Scientist: The target is a DUF1579 domain-containing protein from Micromonosporaceae: MAQNDFDFFHGKWSVHNRRLTEDGWIEFPADCSVRGLVGGIGFVDEMTFPTLGSGGSTIGLYDSNRGLWAHYWVSTRDGVLQPPVFGTSAGEFYGDDEVDGKPVKVRYLWDVHSNDAFRWEQAFSSDGELTWETNWVMEFSRIV

The starting nanobody, numbered sequentially along its chain, is: EVQLVESGGGLVQAGGSLRLSCVASGITIGTHIMAWYRQPPGNERDWVATIVRSSTSYADSVKGRFTVSRDNAKNTLYLQMNSLEPEDTATYYCWDYRYNIWGQGTLVTVSS

Modelled complex:
Amino acid sequence: MAQNDFDFFHGKWSVHNRRLTEDGWIEFPADCSVRGLVGGIGFVDEMTFPTLGSGGSTIGLYDSNRGLWAHYWVSTRDGVLQPPVFGTSAGEFYGDDEVDGKPVKVRYLWDVHSNDAFRWEQAFSSDGELTWETNWVMEFSRIV
Amino acid sequence: EVQLVESGGGLVQAGGSLRLSCVASGITIGTHIMAWYRQPPGNERDWVATIVRSSTSYADSVKGRFTVSRDNAKNTLYLQMNSLEPEDTATYYCWDYRYNIWGQGTLVTVSS
Repeated sequence: MAQNDFDFFHGKWSVHNRRLTEDGWIEFPADCSVRGLVGGIGFVDEMTFPTLGSGGSTIGLYDSNRGLWAHYWVSTRDGVLQPPVFGTSAGEFYGDDEVDGKPVKVRYLWDVHSNDAFRWEQAFSSDGELTWETNWVMEFSRIV
Repeated sequence: EVQLVESGGGLVQAGGSLRLSCVASGITIGTHIMAWYRQPPGNERDWVATIVRSSTSYADSVKGRFTVSRDNAKNTLYLQMNSLEPEDTATYYCWDYRYNIWGQGTLVTVSS
């Protein structure tokens, strides 16, 4: 069932981050805790970045009337729920974002290796999705 | 003016095939989330299939029989319908998520 596509994500994870800044790639840890929503309609995660003093949450919801997953992000920096990115069970998600007030396209890739390990990537496109520049990579390893 | 225009419906015997087309004008559909829906006579509009870029999803009732695809050079979304059954009889609609627009529909009638 498509609404169970992210059941593997439930639980607790140790996360290695790589993120592109103007000074190059930086690395930092994260802790992530994920639980399912009532009715099996999705998940909520809570992620902390201890070395950055920040965090956020993702709410993933499956819309059976459209055959789509929507992933919504909120950061502790501002508490503003962002518009969703959309995808299917294939693990590719697309949406709109902004960099310095200019619109970009965003892509998430979920690359599931096993029940205990997966990779997540974010990329932006500023040329109408002709090219993509990966700027954030997370390697998830299950704990507990 | 932004339009979606479906075509390719008609009368077909059970077990047959049809290919529906949805031609877009006034927009380039390339990367848009798009979907097919159908409305059986006297019933509500039901979801059939969705495409997100090159990834697809299908309602359980059509999996393995229907295929959604698009041809960006022709700015067209397709629905290939194989092994048609009388319960597939409906008006089929094309939908674009970004603009929240629908086509006029094309009628598919499957006779036993």

Colleague: All the structures and effects on binding here come from a model's predictions, with nothing measured at the bench.

Scientist: The first trial is S57Y, in the binder's CDR2. How does it fare?

Colleague: It ranks far lower than the start. Ser57 hydrogen-bonds to the backbone of target Gly67 and rests against target Thr88, whereas the tyrosine variant cannot be placed reliably. The ring probably needs more room than this close approach allows.

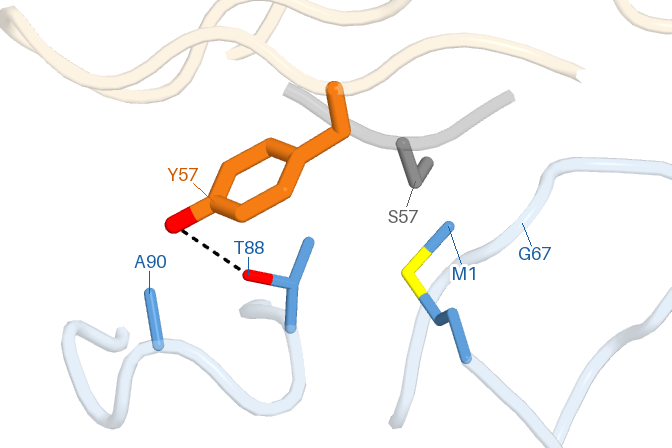
S57Y near target Gly67, Thr88 and Ala90, with the old side chain gray, the new one orange and target residues blue. Here and below, any dashes link polar atoms that lie close in one sampled model; the description keeps to bonds found in a majority of the models.

Scientist: What about I33R, in CDR1?

Colleague: The calculation strongly disfavors it. Ile33 lies against the target's Leu68 and Phe86, and with arginine no dependable binding arrangement emerges. Burying a long, charged side chain against that hydrophobic patch is likely to be costly.

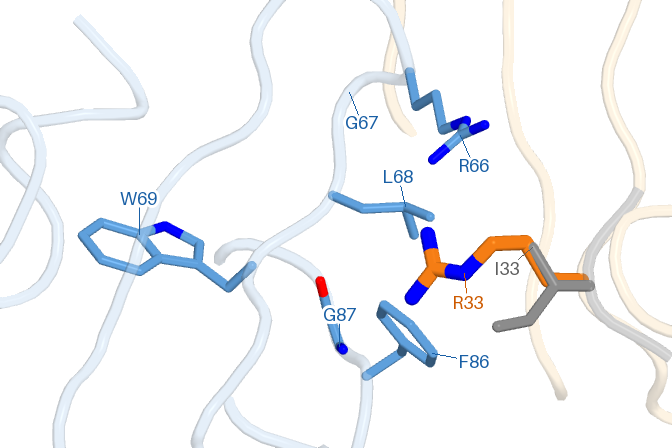
I33R laid onto the earlier design's pose, near target Arg66, Leu68, Trp69 and Phe86.

Scientist: In CDR3, what does Y97I do?

Colleague: It ranks about the same, so the starting sequence remains the working design. Tyr97 touches target Phe86, while isoleucine meets target Arg66 instead, and binder Ser55 gains a hydrogen bond to target Thr88. The gains and the loss may roughly cancel.

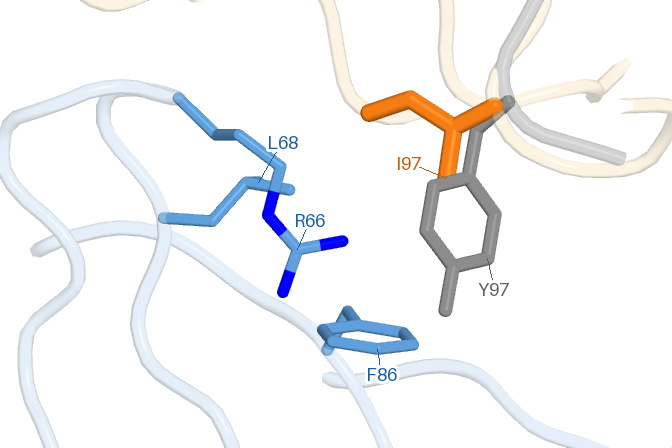
Y97I with target Arg66, Leu68 and Phe86.

Scientist: I33L swaps isoleucine for its isomer. What happens?

Colleague: That variant is predicted to bind far more weakly. The defined fit against target Leu68 and Phe86 gives way to an uncertain placement. With both leucine and arginine disfavored, the site seems to need isoleucine's shape, branched next to the backbone, as well as its hydrophobicity.

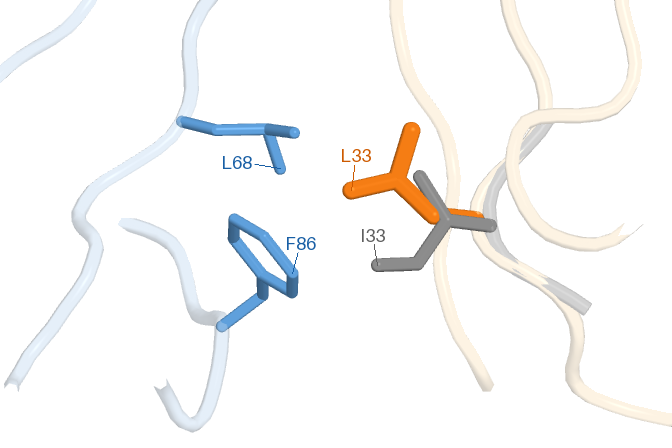
I33L superimposed on the earlier design's pose, beside target Leu68 and Phe86.

Scientist: And V52T, in CDR2?

Colleague: It is far inferior by the score. Val52 sits against target Thr88, but threonine only grazes target Leu68. Binder Ser54 and Ser55 gain hydrogen bonds to target Glu92 and Thr88, respectively, yet these apparently cannot replace the packing lost when a methyl group becomes a hydroxyl.

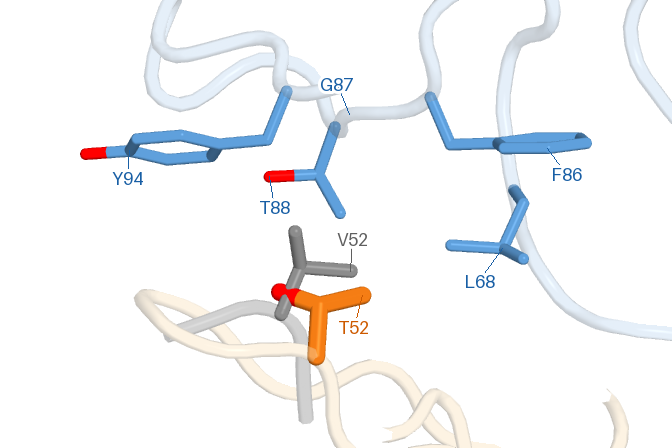
V52T among target Leu68, Phe86, Thr88 and Tyr94.

Scientist: T50V makes the reverse exchange, also in CDR2. How does it rank?

Colleague: Lower than the working design. Thr50 hydrogen-bonds to the backbone of target Arg66 and touches target Leu68. Valine contacts target Gly67 and Leu68 but has no hydroxyl for that bond. The effect seems to spread, as binder Ser57 loses its bond to the Gly67 backbone and binder Trp95 loses contact with Arg66.

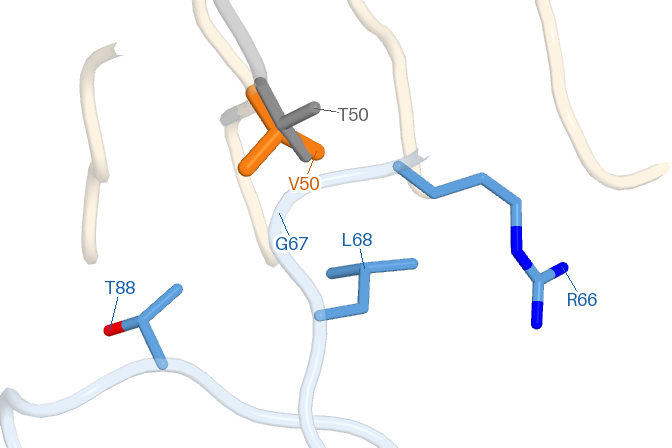
T50V with target Arg66, Gly67, Leu68 and Thr88.

Scientist: What about serine there, T50S?

Colleague: Predicted binding is much weaker. Serine keeps both the bond to the target's Arg66 backbone and the contact with its Leu68, while binder Val52 shifts from target Thr88 to Leu68. Threonine's methyl may help position its neighbors, but the contacts don't fully explain so large a drop.

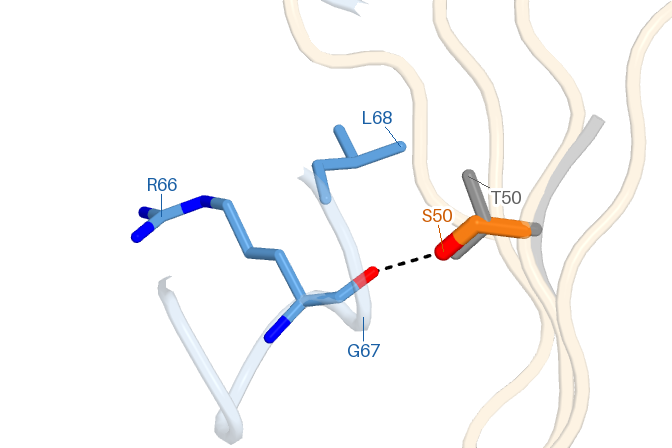
T50S beside target Arg66, Gly67 and Leu68.

Scientist: Returning to CDR3, how does Y97W compare?

Colleague: It ranks far lower. Tryptophan lies against target Phe86 just as tyrosine does, so the contacts offer no clear cause. The larger double ring may be hard to accommodate.

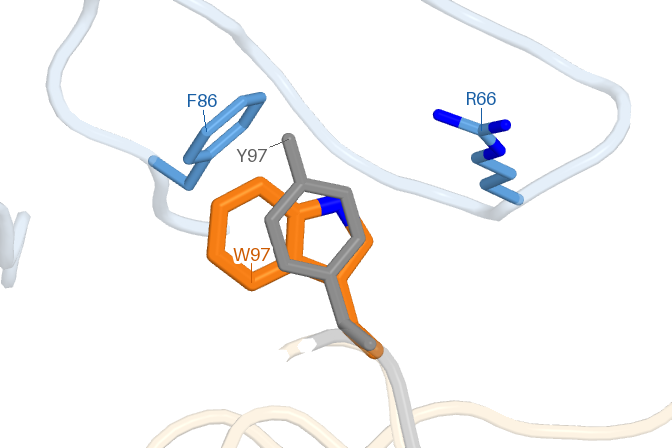
Y97W with target Arg66 and Phe86.

Scientist: What comes of S55L, in CDR2?

Colleague: This mutation is heavily disfavored by the calculation. Ser55 rests on target Thr88, whereas leucine reaches target Glu92, and binder Val52 also loses contact with Thr88. A bulky nonpolar group is a poor partner for glutamate and may push the loop out of place.

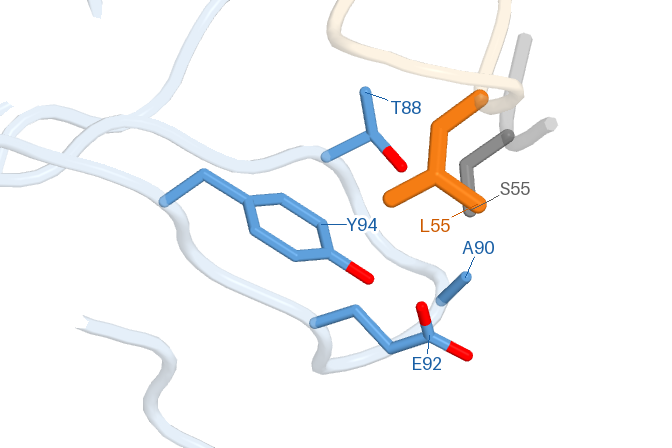
S55L near target Thr88, Ala90, Glu92 and Tyr94.

Scientist: T31G removes a side chain from CDR1. What is the result?

Colleague: The ranking is essentially unchanged. Thr31 touches and hydrogen-bonds to Glu129 in a target loop, while glycine hardly reaches it. That interaction seems to add little, perhaps because water can satisfy the same polar groups.

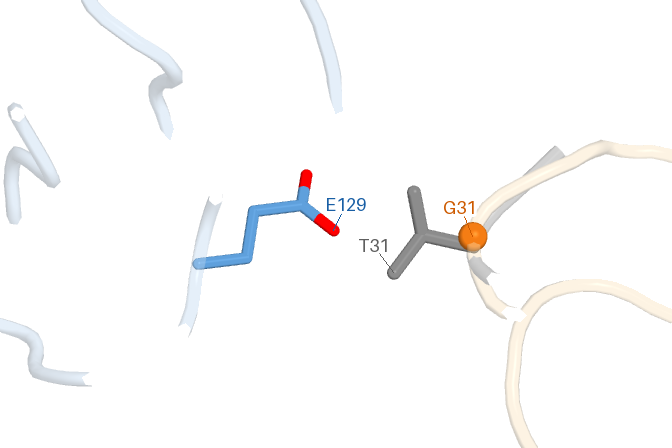
T31G beside target Glu129.

Scientist: And T31S?

Colleague: It comes out about level, so the working design is still the starting sequence. Serine retains the hydrogen bond to target Glu129 without threonine's packing. Taken with glycine, this suggests that neither contact matters much.

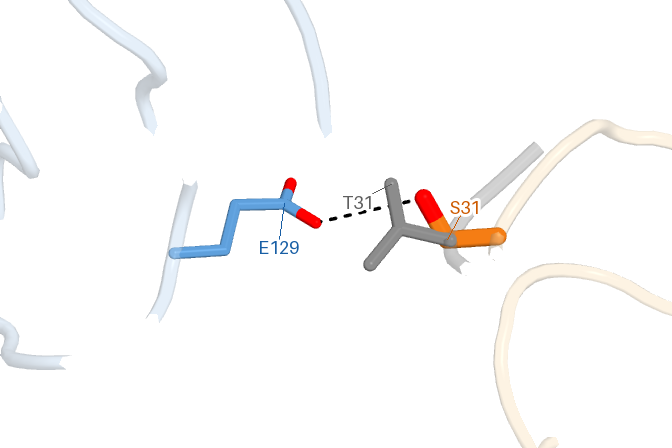
T31S with target Glu129.

Scientist: The next trial is Y97F, which removes tyrosine's hydroxyl. How does it do?

Colleague: It is predicted to bind more tightly and becomes the working design. Phe97 keeps the contact with target Phe86 and adds target Arg66 and Leu68. Without the hydroxyl, the ring may settle further into this patch, fitting better than isoleucine or tryptophan. Binder Ser55 also gains a hydrogen bond to target Thr88, though that appears with Y97I too, without a net benefit.

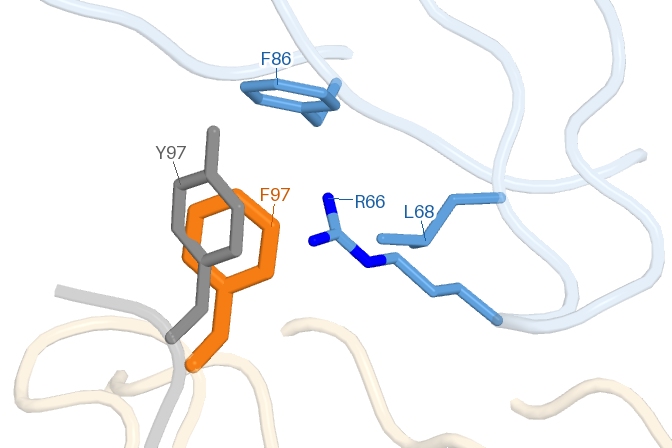
Y97F among target Arg66, Leu68 and Phe86.

Scientist: With Phe97 carried forward, what does R53N do in CDR2?

Colleague: It ranks far below the working design. Arg53 lies against target Tyr94 and forms a salt bridge with target Glu129. The shorter, neutral asparagine instead touches and hydrogen-bonds to target Glu92. Arginine's reach and charge probably both help, although this trial cannot separate them.

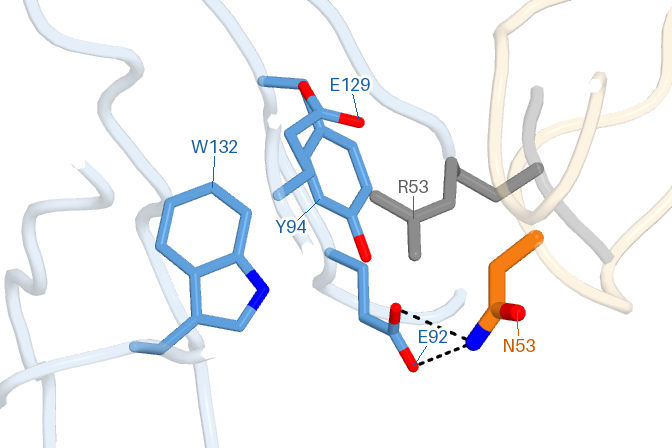
R53N near target Glu92, Tyr94, Glu129 and Trp132.

Scientist: R98D reverses a charge in CDR3. What is the outcome?

Colleague: The calculation favors it, and it joins Y97F in the working design. Arg98 sits near target Lys105, putting positive charges close together. Aspartate makes no persistent contact with the target, so the gain plausibly comes from relieving that repulsion.

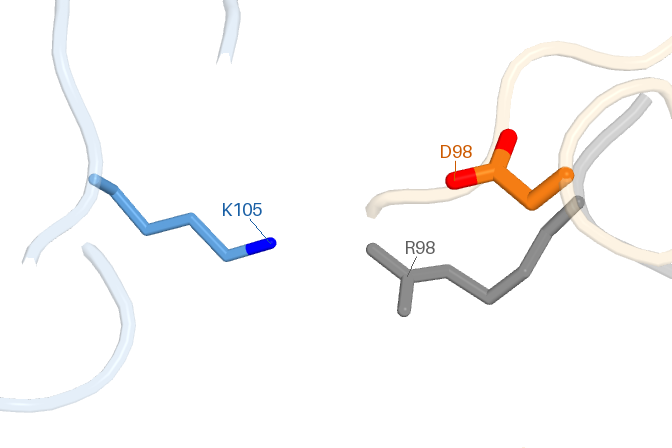
R98D with target Lys105.

Scientist: On that background, how does S57F fare in CDR2?

Colleague: It is expected to bind much more weakly. Phenylalanine cannot make serine's hydrogen bond to the backbone of target Gly67, and the variant has no trustworthy placement. As with tyrosine, a ring is probably too large here.

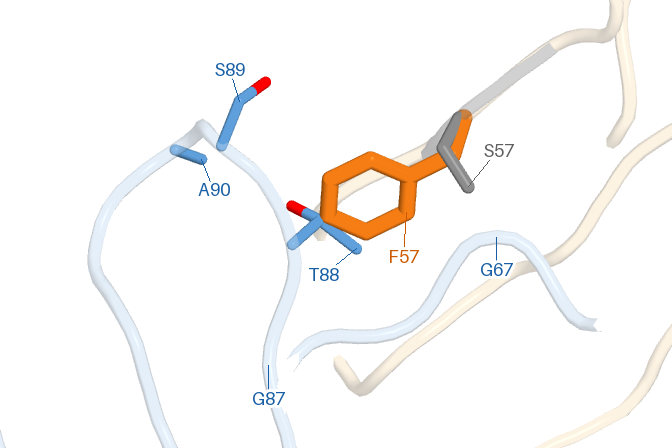
S57F overlaid on the earlier design's pose, near target Gly67, Gly87, Thr88 and Ala90.

Scientist: And S55G, in the same loop?

Colleague: There is no appreciable change in rank, so serine stays. Glycine gives up the hydrogen bond to target Thr88 and only brushes that residue and target Ala90, while binder Val52 gains contact with target Gly67. Set beside the leucine result, this suggests that small size matters more here than the bond.

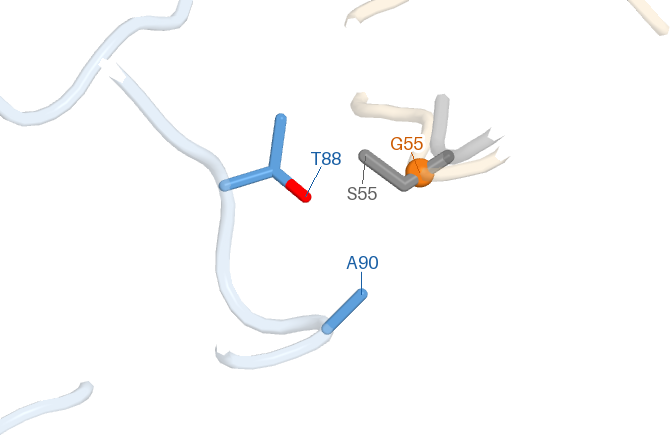
S55G beside target Thr88 and Ala90.

Scientist: Which design is best overall?

Colleague: The Y97F/R98D design, which ranks far higher than the start and has a confidently predicted interface. Its sequence is: EVQLVESGGGLVQAGGSLRLSCVASGITIGTHIMAWYRQPPGNERDWVATIVRSSTSYADSVKGRFTVSRDNAKNTLYLQMNSLEPEDTATYYCWDFDYNIWGQGTLVTVSS

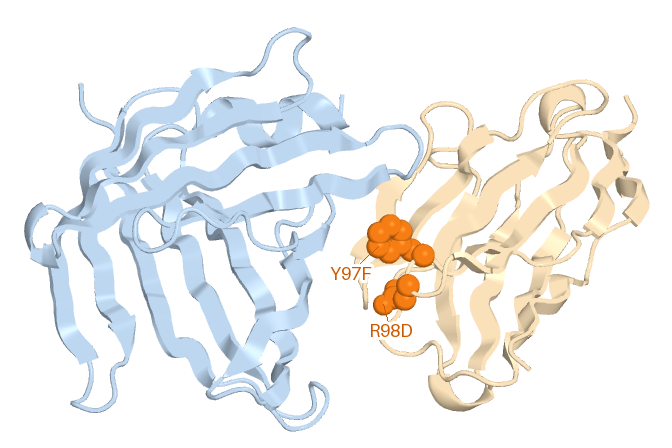
The whole final complex, with the target pale blue, the binder pale orange and the Y97F/R98D side chains as orange spheres.

Scientist: So what does this target want from a binder?

Colleague: The predictions favor closely fitted nonpolar side chains over the target's Leu68 and Phe86, supplied by binder Ile33 and Phe97. They also favor small hydroxyl-bearing residues that bond to the target's backbone, with binder Thr50 at Arg66 and binder Ser57 at Gly67. Nearby, binder Val52 provides nonpolar packing against target Thr88 and Tyr94, and binder Arg53 has the length and charge to engage both Tyr94 and Glu129 of the target.

The binder's framework contributes too. Its Tyr37 bonds to the backbone of target Asn65, and its Trp47 covers target Asn65 through Gly67 and bonds to the Arg66 backbone. Trp95 in CDR3 also lies against target Arg66. No trial varies these three, so their preferences are unknown.

On the binder, the calculation tolerates glycine or serine at 31 and glycine at 55, and prefers aspartate to a positive charge at 98, near target Lys105. It argues against aromatic rings at 57, leucine at 55, tryptophan at 97 and arginine at 33. Even conservative swaps at 33, 50 and 52 are predicted to weaken binding, so at those positions the exact side chain appears to count.